The target is a response regulator from Oligoflexus, a member of a family of bacterial signalling proteins that are switched by phosphorylation; the sequence shown may be one domain of it. The binder is an antibody Fv, a heavy and a light variable domain.

Target sequence: MLDHSAPREVRILLVEDNDVNSRLAARMLTRLGYTVDTVNNGREAIRALQQQAYPIVLMDLHMPEMDGLAATRWILDHPAELIVVPTIIALTANTLPEDRKRCEESGMADFIAKPIGFESLSTVLEKWSRRVN

Starting design, heavy then light: VH: EVQLQESGPSLVKPSQTLSLTCSVTGDSITRYAWSWIRKFPGNKLEYMGYISISGKTKYHPSLKSRISITRDTSKNQYYLQLNSVTTEDTATYYCARQAFDYWGQGTSVTVSS VL: DIVLTQSPATLSVTPGDSVSLSCRASQSVVRNIHWYQQKSHESPRLLIKYASILESGIPSRFSGSGSGTDFTLSINSVETEDFGMYFCQQLRRARFTFGGGTKLEIK

Predicted starting complex, target first:
């Protein structure tokens, strides 16, 4: 698996309100070769997207659940407010079909089950980093 | 319930300025970006540009020297101004909310001597 | 500029047929494609958001698929009310360009 190619130029926004989870995920992302910025709520994610291009967003749904889904809907409904409309990937502990359906209906492209493992993060990001050019 | 309605002249002479108004009800125009789109004879759609939530504009490059989109938040209206029109600007003009879920009915504009 | 190429330009079918309409992007738009229906003398009607999300109030016989550069709108069992123009639109970058359209007409 290549870890020093064009995917390292893909800037990732990590949206996670738990400092421990945020630091752990950011370290994994950095080790995989990605540039990562972190914010801890949906409002801050929107501000970040207005100031910088983030082709990929990792959106934790364990923040007040409505905040992550609400932020995703806002982002996708307001393409003119963003530099690039990101691909949003859910970070979720809930893998029940109803929860997956809610993520899909909000416009999320994929999900990563928590707790986040290095291999699952690598696999999902390799898939999407190649498509966001 | 959000509703958009275009208004303005149906006939404009070449070299003149086309001015259209979009009146919005059921939502504040400060909550979304608002777009102008036109459909040419032959069923081709062209995205013309938008005015953002903060009032900034972005235009299709081919129109950049002739187009202006403005708004009046107190009237809940936004506007299209297209200068130096030619017969190639003959089209049906639509206003739309940025999510593209709500469109006006469209207004037909003919540019002719 | 992201160019969207729709094919076929015209598709003639009998009510009850199932059809697929193609939209191809000149560069990746990931999943950032909307699909619209436009009948004569009407405004465009949003059908599908972001490649595959069915807009509220749209019949389930409509569906969308694809990612990257190749996208498909499918209509299962075309009804007489479905004839008209279909457009795709990219929302990856601020120009929000449209495809040239596919005319769905009765055979």
């Amino acid at each position: 698996m290549l870890d020093h190619s064009a995917p390292r130029e893909v800037r990732i926004l990590l949206v996670e309100d738990n400092d421990v989870n945020s630091r752990l995920a950011a370290r994994m992302l950095t080790r995989l070769g990605y540039t990562v910025d972190t914010v801890n709520n949906g409002r801050e994610a929107i501000r970040a997207l207005q100031q910088q291009a983030y082709p990929i967003v990792l959106m934790d749904l364990h923040m007040p659940e409505m905040d992550g889904l609400a932020a995703t809907r806002w982002i996708l409904d307001h393409p003119a407010e963003l530099i690039v409309v990101p691909t949003i990937i859910a970070l979720t502990a809930n893998t029940l079909p109803e929860d997956r359906k809610r993520c899909e209906e909000s416009g999320m492209a994929d999900f990563i089950a928590k707790p986040i493992g290095f291999e699952s993060l690598s696999t999902v990001l390799e898939k999407w980093s190649r498509r966001v050019n | 319930e959000v509703q958009l309605q275009e208004s303005g002249p149906s006939l404009v002479k070449p070299s003149q300025t086309l001015s259209l108004t979009c009146s919005v009800t059921g939502d504040s125009i400060t909550r979304y970006a608002w777009s102008w789109i036109r459909k040419f004879p032959g069923n081709k759609l062209e995205y013309m540009g938008y005015i953002s939530i903060s009032g900034k504009t972005k235009y299709h490059p081919s129109l950049k020297s002739r187009i202006s989109i403005t708004r009046d938040t107190s009237k809940n209206q936004y506007y299209l101004q297209l200068n130096s029109v030619t017969t190639e600007d003959t089209a049906t003009y639509y206003c739309a909310r940025q999510a593209f879920d709500y469109w006006g009915q469209g207004t037909s504009v003919t540019v002719s001597s | 500029d992201i160019v969207l190429t729709q094919s076929p330009a015209t598709l003639s079918v009998t009510p009850g047929d199932s059809v697929s309409l193609s939209c191809r992007a000149s560069q990746s738009v990931v999943r950032n494609i909307h699909w619209y229906q436009q009948k004569s003398h009407e405004s465009p009607r949003l059908l599908i958001k972001y490649a595959s999300i069915l807009e509220s109030g749209i019949p389930s016989r409509f569906s969308g698929s694809g990612s990257g550069t190749d996208f498909t709108l499918s209509i299962n069992s075309v009804e007489t009310e479905d004839f008209g123009m279909y457009f795709c639109q990219q929302l990856r970058r601020a120009r929000f360009t449209f495809g040239g359209g596919t005319k769905l007409e009765i055979k």

Residues are numbered sequentially along each chain. On the target, the site centres on a turn: Asp77, His78, Pro79, Ala80 and Glu81, with Val84 and Val85 just beyond. The heavy chain covers the turn. The light chain reaches from Leu76 and Val85 across to Gly107, Ala109, Trp128 and Arg131. The structures and the binding effects described here are plausible, but all of them are computed and none is measured.

Each mutant below is built from the best design so far and replaces it only if it ranks better.

What happens with heavy p.Ser52Gln? Ser52, in CDR-H2, only grazes the target's Glu81. The mutant ranks better and becomes the best design so far. Gln52 now packs against Glu81, and its side chain hydrogen-bonds to the backbone of Ala80, while heavy Tyr50 gives up its own hydrogen bond to that backbone. The likely reason is reach: glutamine is longer than serine and still polar.

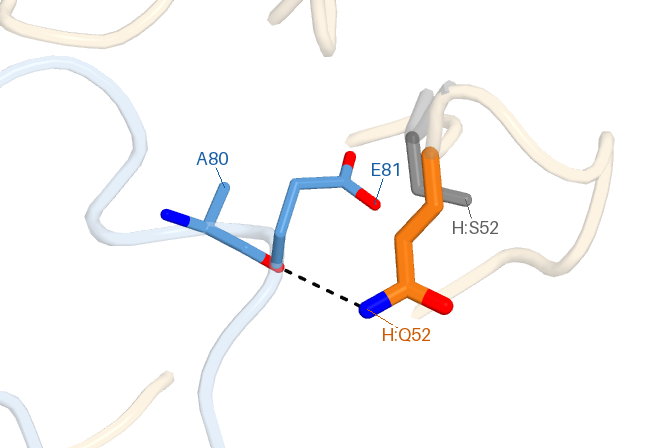
Heavy p.Ser52Gln with target residues Ala80 and Glu81; the old side chain is gray, the new one orange and the target blue. Here and below, any dashes link polar atoms that lie close in one sampled model; a bond that most other predictions lack is treated as absent in the text.

Next, two swaps together: heavy p.Arg31Asn and light p.Asn32Ser. Heavy Arg31 has only a light touch on His78, whereas light Asn32 packs on Val85 and hydrogen-bonds to its backbone. Does trimming both help or hurt? Predicted binding is stronger, and this mutant is the new best design so far. Yet Asn31 still only brushes His78, and Ser32 only brushes Val85. One gain appears elsewhere, a hydrogen bond from light Arg92 to the backbone of Val132. The direct contacts do not explain the result, and the two swaps cannot be separated.

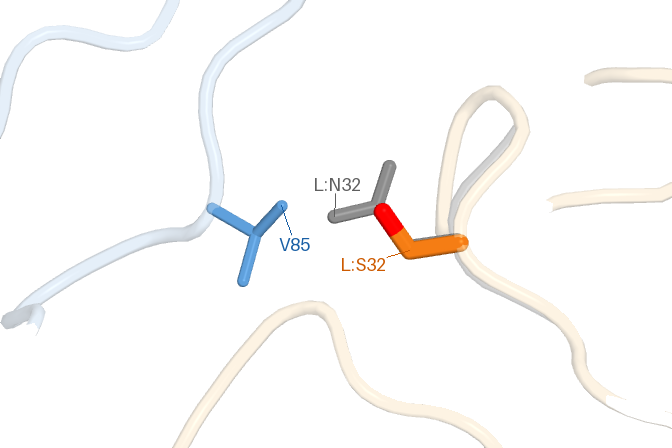
Light p.Asn32Ser with target residue Val85.

How does the design respond to heavy p.Tyr50His plus light p.Arg31Gly? Heavy Tyr50 packs on Ala80; light Arg31 packs on Ala109 and Trp128. The mutant ranks about level, so the best design so far stays. His50 keeps the packing and adds a side-chain hydrogen bond to the backbone of Ala80, while Gly31 has no steady contact. Histidine, like tyrosine, is aromatic and polar, which may be why it is tolerated here.

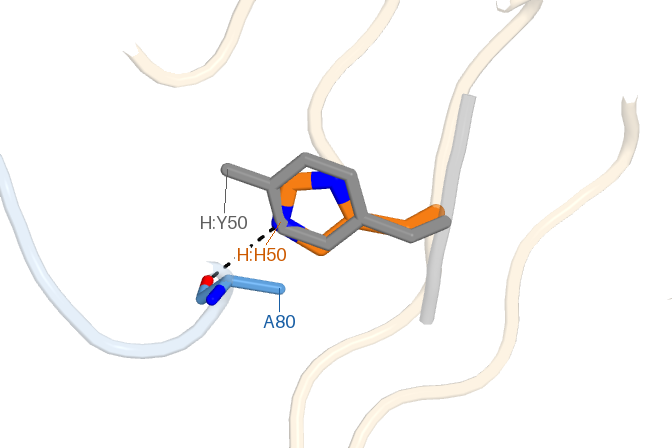
Heavy p.Tyr50His with target residue Ala80.

Now consider heavy p.Gln98Asp with light p.Arg92Tyr. Gln98, in CDR-H3, packs on Pro79 and Ala80. Arg92, in CDR-L3, packs on Val84, shares a backbone-to-backbone hydrogen bond with Val85 and reaches the backbone of Val132 with its side chain. Is the exchange worthwhile? It comes out ahead in the prediction and is carried forward. Asp98 keeps its predecessor's packing, adds His78 and hydrogen-bonds to the backbone of Ala80, despite sitting near the like-charged Glu81. Tyr92 keeps the Val84 and Val85 contacts but loses Val132. The extra contacts of Asp98 may contribute, though this pair does not show which swap matters.

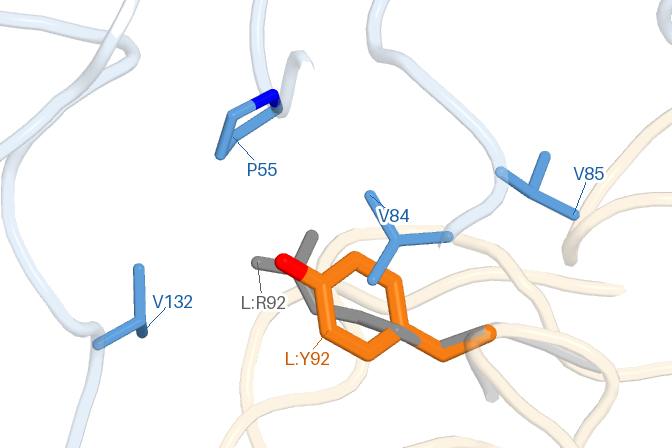
Light p.Arg92Tyr with target residues Pro55, Val84, Val85 and Val132.

Can CDR-L1 do more with light p.Ser28Glu and p.Val30Tyr? Ser28 barely reaches Arg131, and Val30 packs on Trp128. Predicted binding is essentially unchanged, and the best design so far stands. Glu28 now packs against Arg131, a sensible pairing of opposite charges, but Tyr30 leaves Trp128 for Pro55. Perhaps the gain and the loss offset each other.

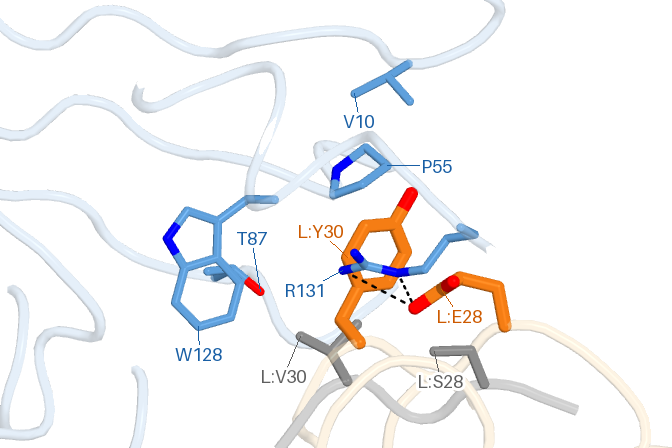
Light p.Ser28Glu and p.Val30Tyr with target residues Val10, Pro55, Thr87, Trp128 and Arg131.

What does a polar ring do at the edge of the site, in light p.Ile53His? Ile53, in CDR-L2, makes only faint contact with Glu104 and Gly107. The mutant ranks neither higher nor lower in any meaningful way, and is not kept. His53 makes the same faint contacts, so a similar prediction is unsurprising.

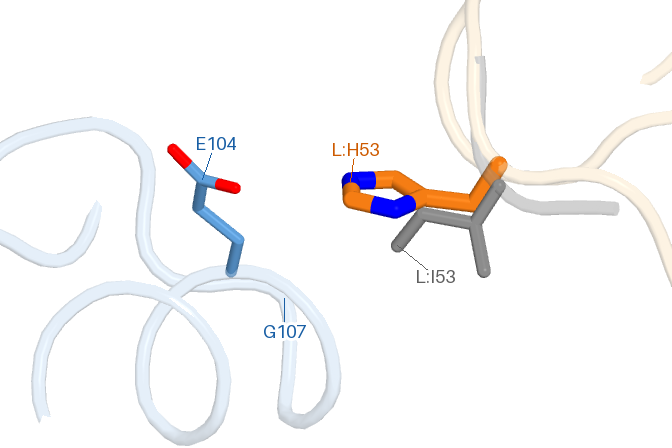
Light p.Ile53His with target residues Glu104 and Gly107.

Suppose two side chains shrink at once: heavy p.Ala99Gly and light p.Arg31Thr. Ala99 packs on Asp77 and Pro79. Arg31 packs on Ala109 and Trp128, and its side chain hydrogen-bonds to the backbone of Gly107. What is the cost? Almost none is predicted; the mutant ranks about the same and the best design so far remains. Gly99 and Thr31 are left with only slight contact, to Asp77 and Pro79 and to Trp128 respectively. The lost contacts suggest a penalty that the prediction does not show.

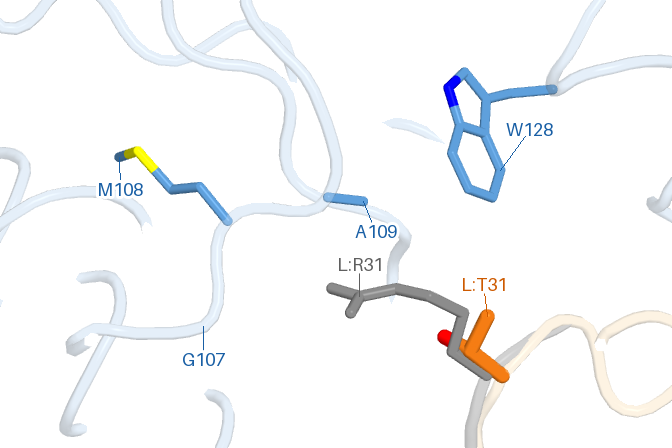
Light p.Arg31Thr with target residues Gly107, Met108, Ala109 and Trp128.

Would more hydrophobic surface help, through heavy p.Asn31Leu and light p.Tyr50Trp? Asn31 hydrogen-bonds to His78 through its backbone. Light Tyr50 packs on Leu76 and Val85, and its side chain hydrogen-bonds to the backbone of Leu76. The prediction puts this mutant level with the best design so far, which is retained. Leu31 keeps the backbone bond, and Trp50 keeps the packing but not the hydrogen bond. Tryptophan's large aromatic surface may make up for that loss.

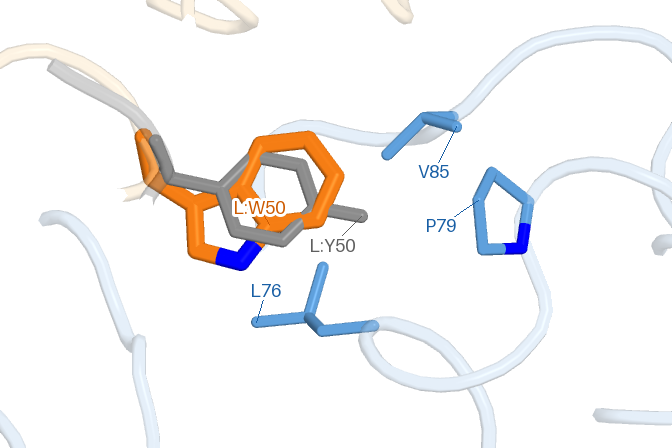
Light p.Tyr50Trp with target residues Leu76, Pro79 and Val85.

Light position 53 again, this time with a small residue: what does p.Ile53Ser do? The isoleucine still only grazes Glu104 and Gly107. Predicted binding holds steady, and the swap is not adopted. Ser53 has no steady contact at all, which fits a position that had little to lose.

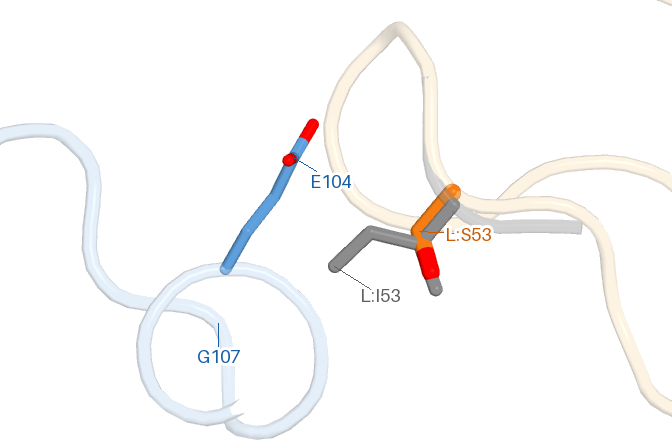
Light p.Ile53Ser with target residues Glu104 and Gly107.

And heavy p.Asn31Ser, tried alone? Asn31 holds His78 by a backbone hydrogen bond. The mutant finishes about even, leaving the best design so far in place. Ser31 merely brushes His78 and the backbone bond is no longer seen, so that bond seems to count for little in the prediction.

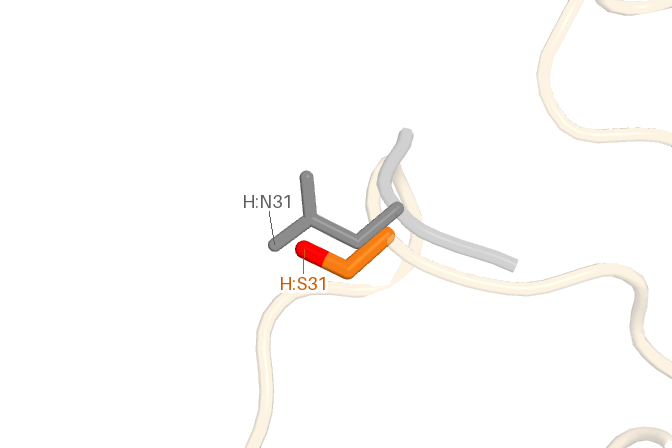
Heavy p.Asn31Ser, with no target residue close enough to be drawn.

What if the light chain takes p.Ser32Asp and p.Arg93Ile together? Ser32 lightly touches Val85, and Arg93 packs on Val84. There is no clear change in rank, and neither swap is carried forward. Asp32 packs on Val85, while Ile93 loses steady contact. One contact is exchanged for another, which may explain the balance.

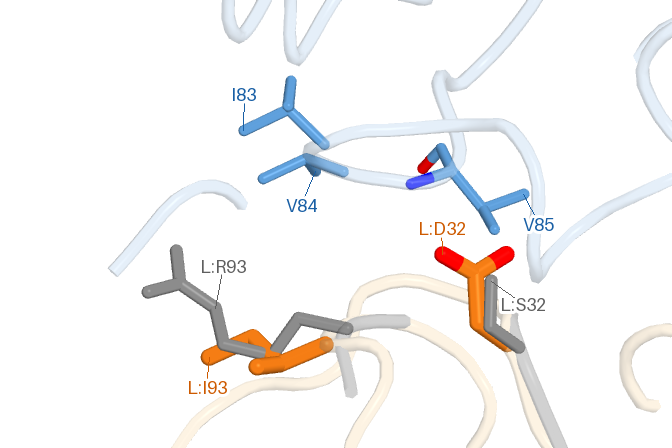
Light p.Ser32Asp and p.Arg93Ile with target residues Ile83, Val84 and Val85.

Heavy p.Asp98Gln restores the starting residue, here alongside light p.Ser28Glu. Asp98 packs on His78, Pro79 and Ala80 and hydrogen-bonds to the backbone of Ala80; Ser28 barely meets Arg131. Where does the mutant land? It ranks worse, and the best design so far is kept. Gln98 packs only on Ala80, while Glu28 packs on Arg131. The contacts lost at position 98 are the likelier cause, since p.Ser28Glu also appeared in a mutant that ranked level, but the pair leaves some doubt.

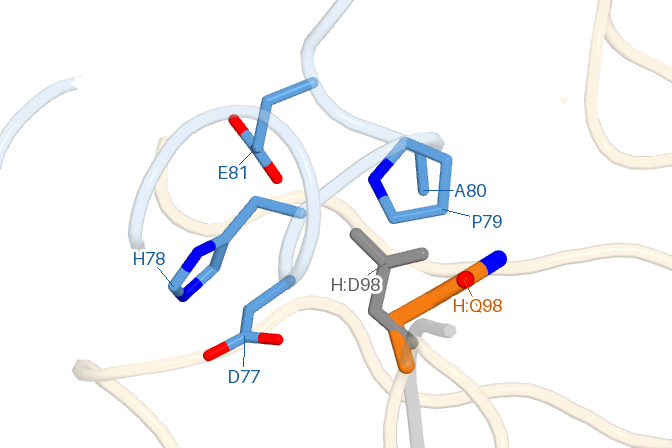
Heavy p.Asp98Gln with target residues Asp77, His78, Pro79, Ala80 and Glu81.

Light p.Ser28Pro and p.Ser32Arg put a rigid residue and a long charged one into CDR-L1. The two serines have only faint contacts, with Arg131 and Val85. What follows? Predicted binding is weaker, so the mutant is dropped. Arg32 does pack on Val85 and hydrogen-bonds to the backbones of Val85 and Pro86. However, Pro28 makes no steady contact, light Val30 loses Trp128 and light Arg31 loses Ala109. The new residues may disturb their neighbours, though which one does so is unresolved.

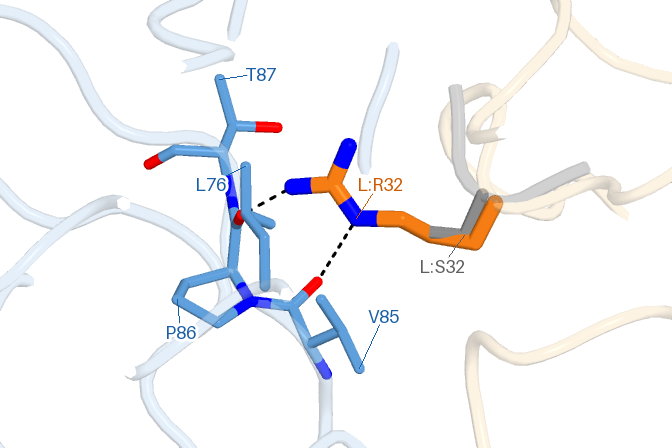
Light p.Ser32Arg with target residues Leu76, Val85, Pro86 and Thr87.

What becomes of the interface with heavy p.Tyr32Gly and light p.Arg31Glu? Tyr32 packs on His78. Arg31 packs on Ala109 and Trp128 and hydrogen-bonds to the backbone of Gly107. The mutant falls far behind in the prediction, and the best design so far is unchanged. The model no longer places the binder reliably, so no new contacts can be read. One swap removes an aromatic ring and the other reverses a charge; either or both could be responsible.

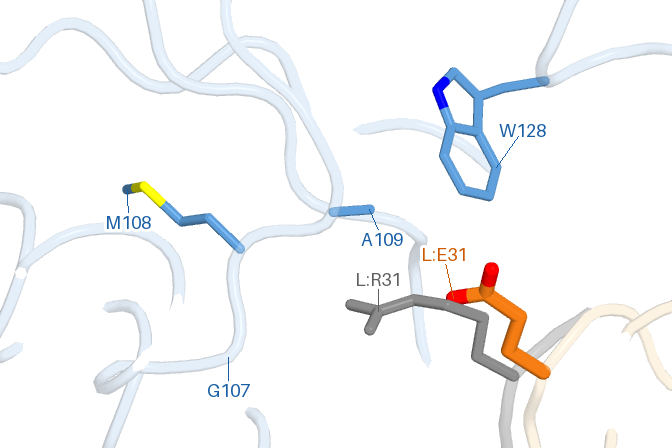
Light p.Arg31Glu, laid onto the earlier design's pose, with target residues Gly107, Met108, Ala109 and Trp128.

Finally, light p.Arg31Gly by itself: how much does this arginine contribute? It has the same contacts as before, with Gly107, Ala109 and Trp128. The mutant ranks on a par with the best design so far, which stays. Gly31 has no steady contact, and light Val30 also loses Trp128. The contacts do not explain why this costs so little, but simply losing the arginine side chain is evidently tolerated in the prediction.

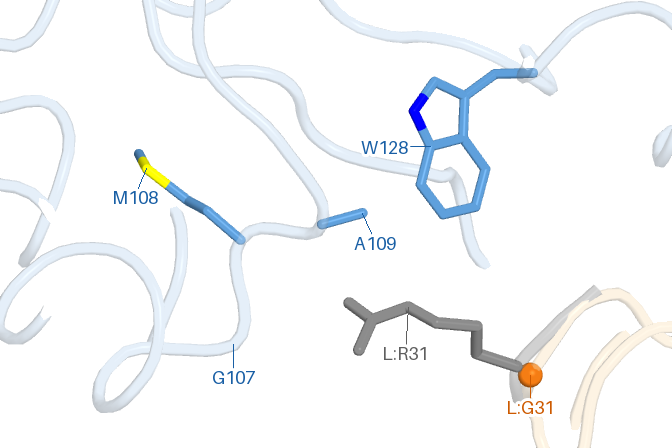
Light p.Arg31Gly with target residues Gly107, Met108, Ala109 and Trp128.

The overall best is therefore the design carrying heavy p.Arg31Asn, p.Ser52Gln and p.Gln98Asp with light p.Asn32Ser and p.Arg92Tyr. It ranks far better than the starting design, and its interface is predicted with confidence.

Best design, heavy then light: VH: EVQLQESGPSLVKPSQTLSLTCSVTGDSITNYAWSWIRKFPGNKLEYMGYIQISGKTKYHPSLKSRISITRDTSKNQYYLQLNSVTTEDTATYYCARDAFDYWGQGTSVTVSS VL: DIVLTQSPATLSVTPGDSVSLSCRASQSVVRSIHWYQQKSHESPRLLIKYASILESGIPSRFSGSGSGTDFTLSINSVETEDFGMYFCQQLYRARFTFGGGTKLEIK

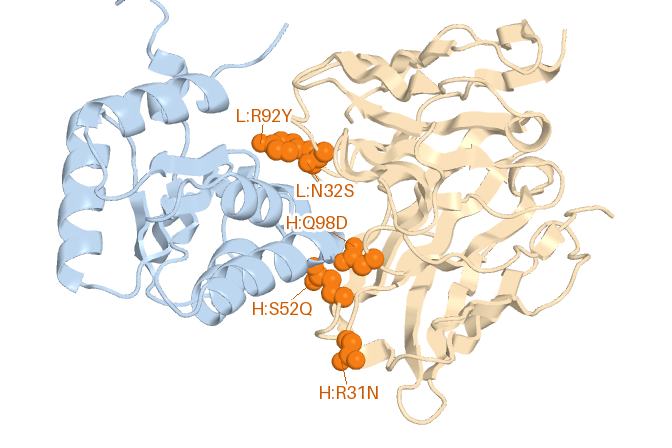
The whole final complex, target pale blue and binder pale orange, with the side chains that differ from the start as orange spheres.

What, then, does this target want from a binder? The predictions favor a heavy chain that grips the turn from His78 to Glu81. Position 52 suits a long polar side chain such as glutamine, the clearest lesson because that swap was tested alone. Position 98 favors aspartate over glutamine, although a second swap was present each time. Position 50 accepts tyrosine or histidine, both aromatic and polar. Tyr32 is best kept, with the caution that its loss was tested only alongside a charge reversal.

On the light chain, an aromatic residue at position 50 suits Leu76 and Val85, and tyrosine at 92 arrived with an improvement it may or may not have caused. Leu91 and Phe96 pack on Pro79 but were never varied. Heavy 31 and light 53 tolerate quite different side chains, so they offer little to gain. Light 31 tolerates glycine, but glutamate there is a risk. A small residue at light 32 looks safer than arginine, and proline at light 28 is also suspect, since those two were tested only together. Above all, a new contact is not a gain in itself if its neighbours lose theirs.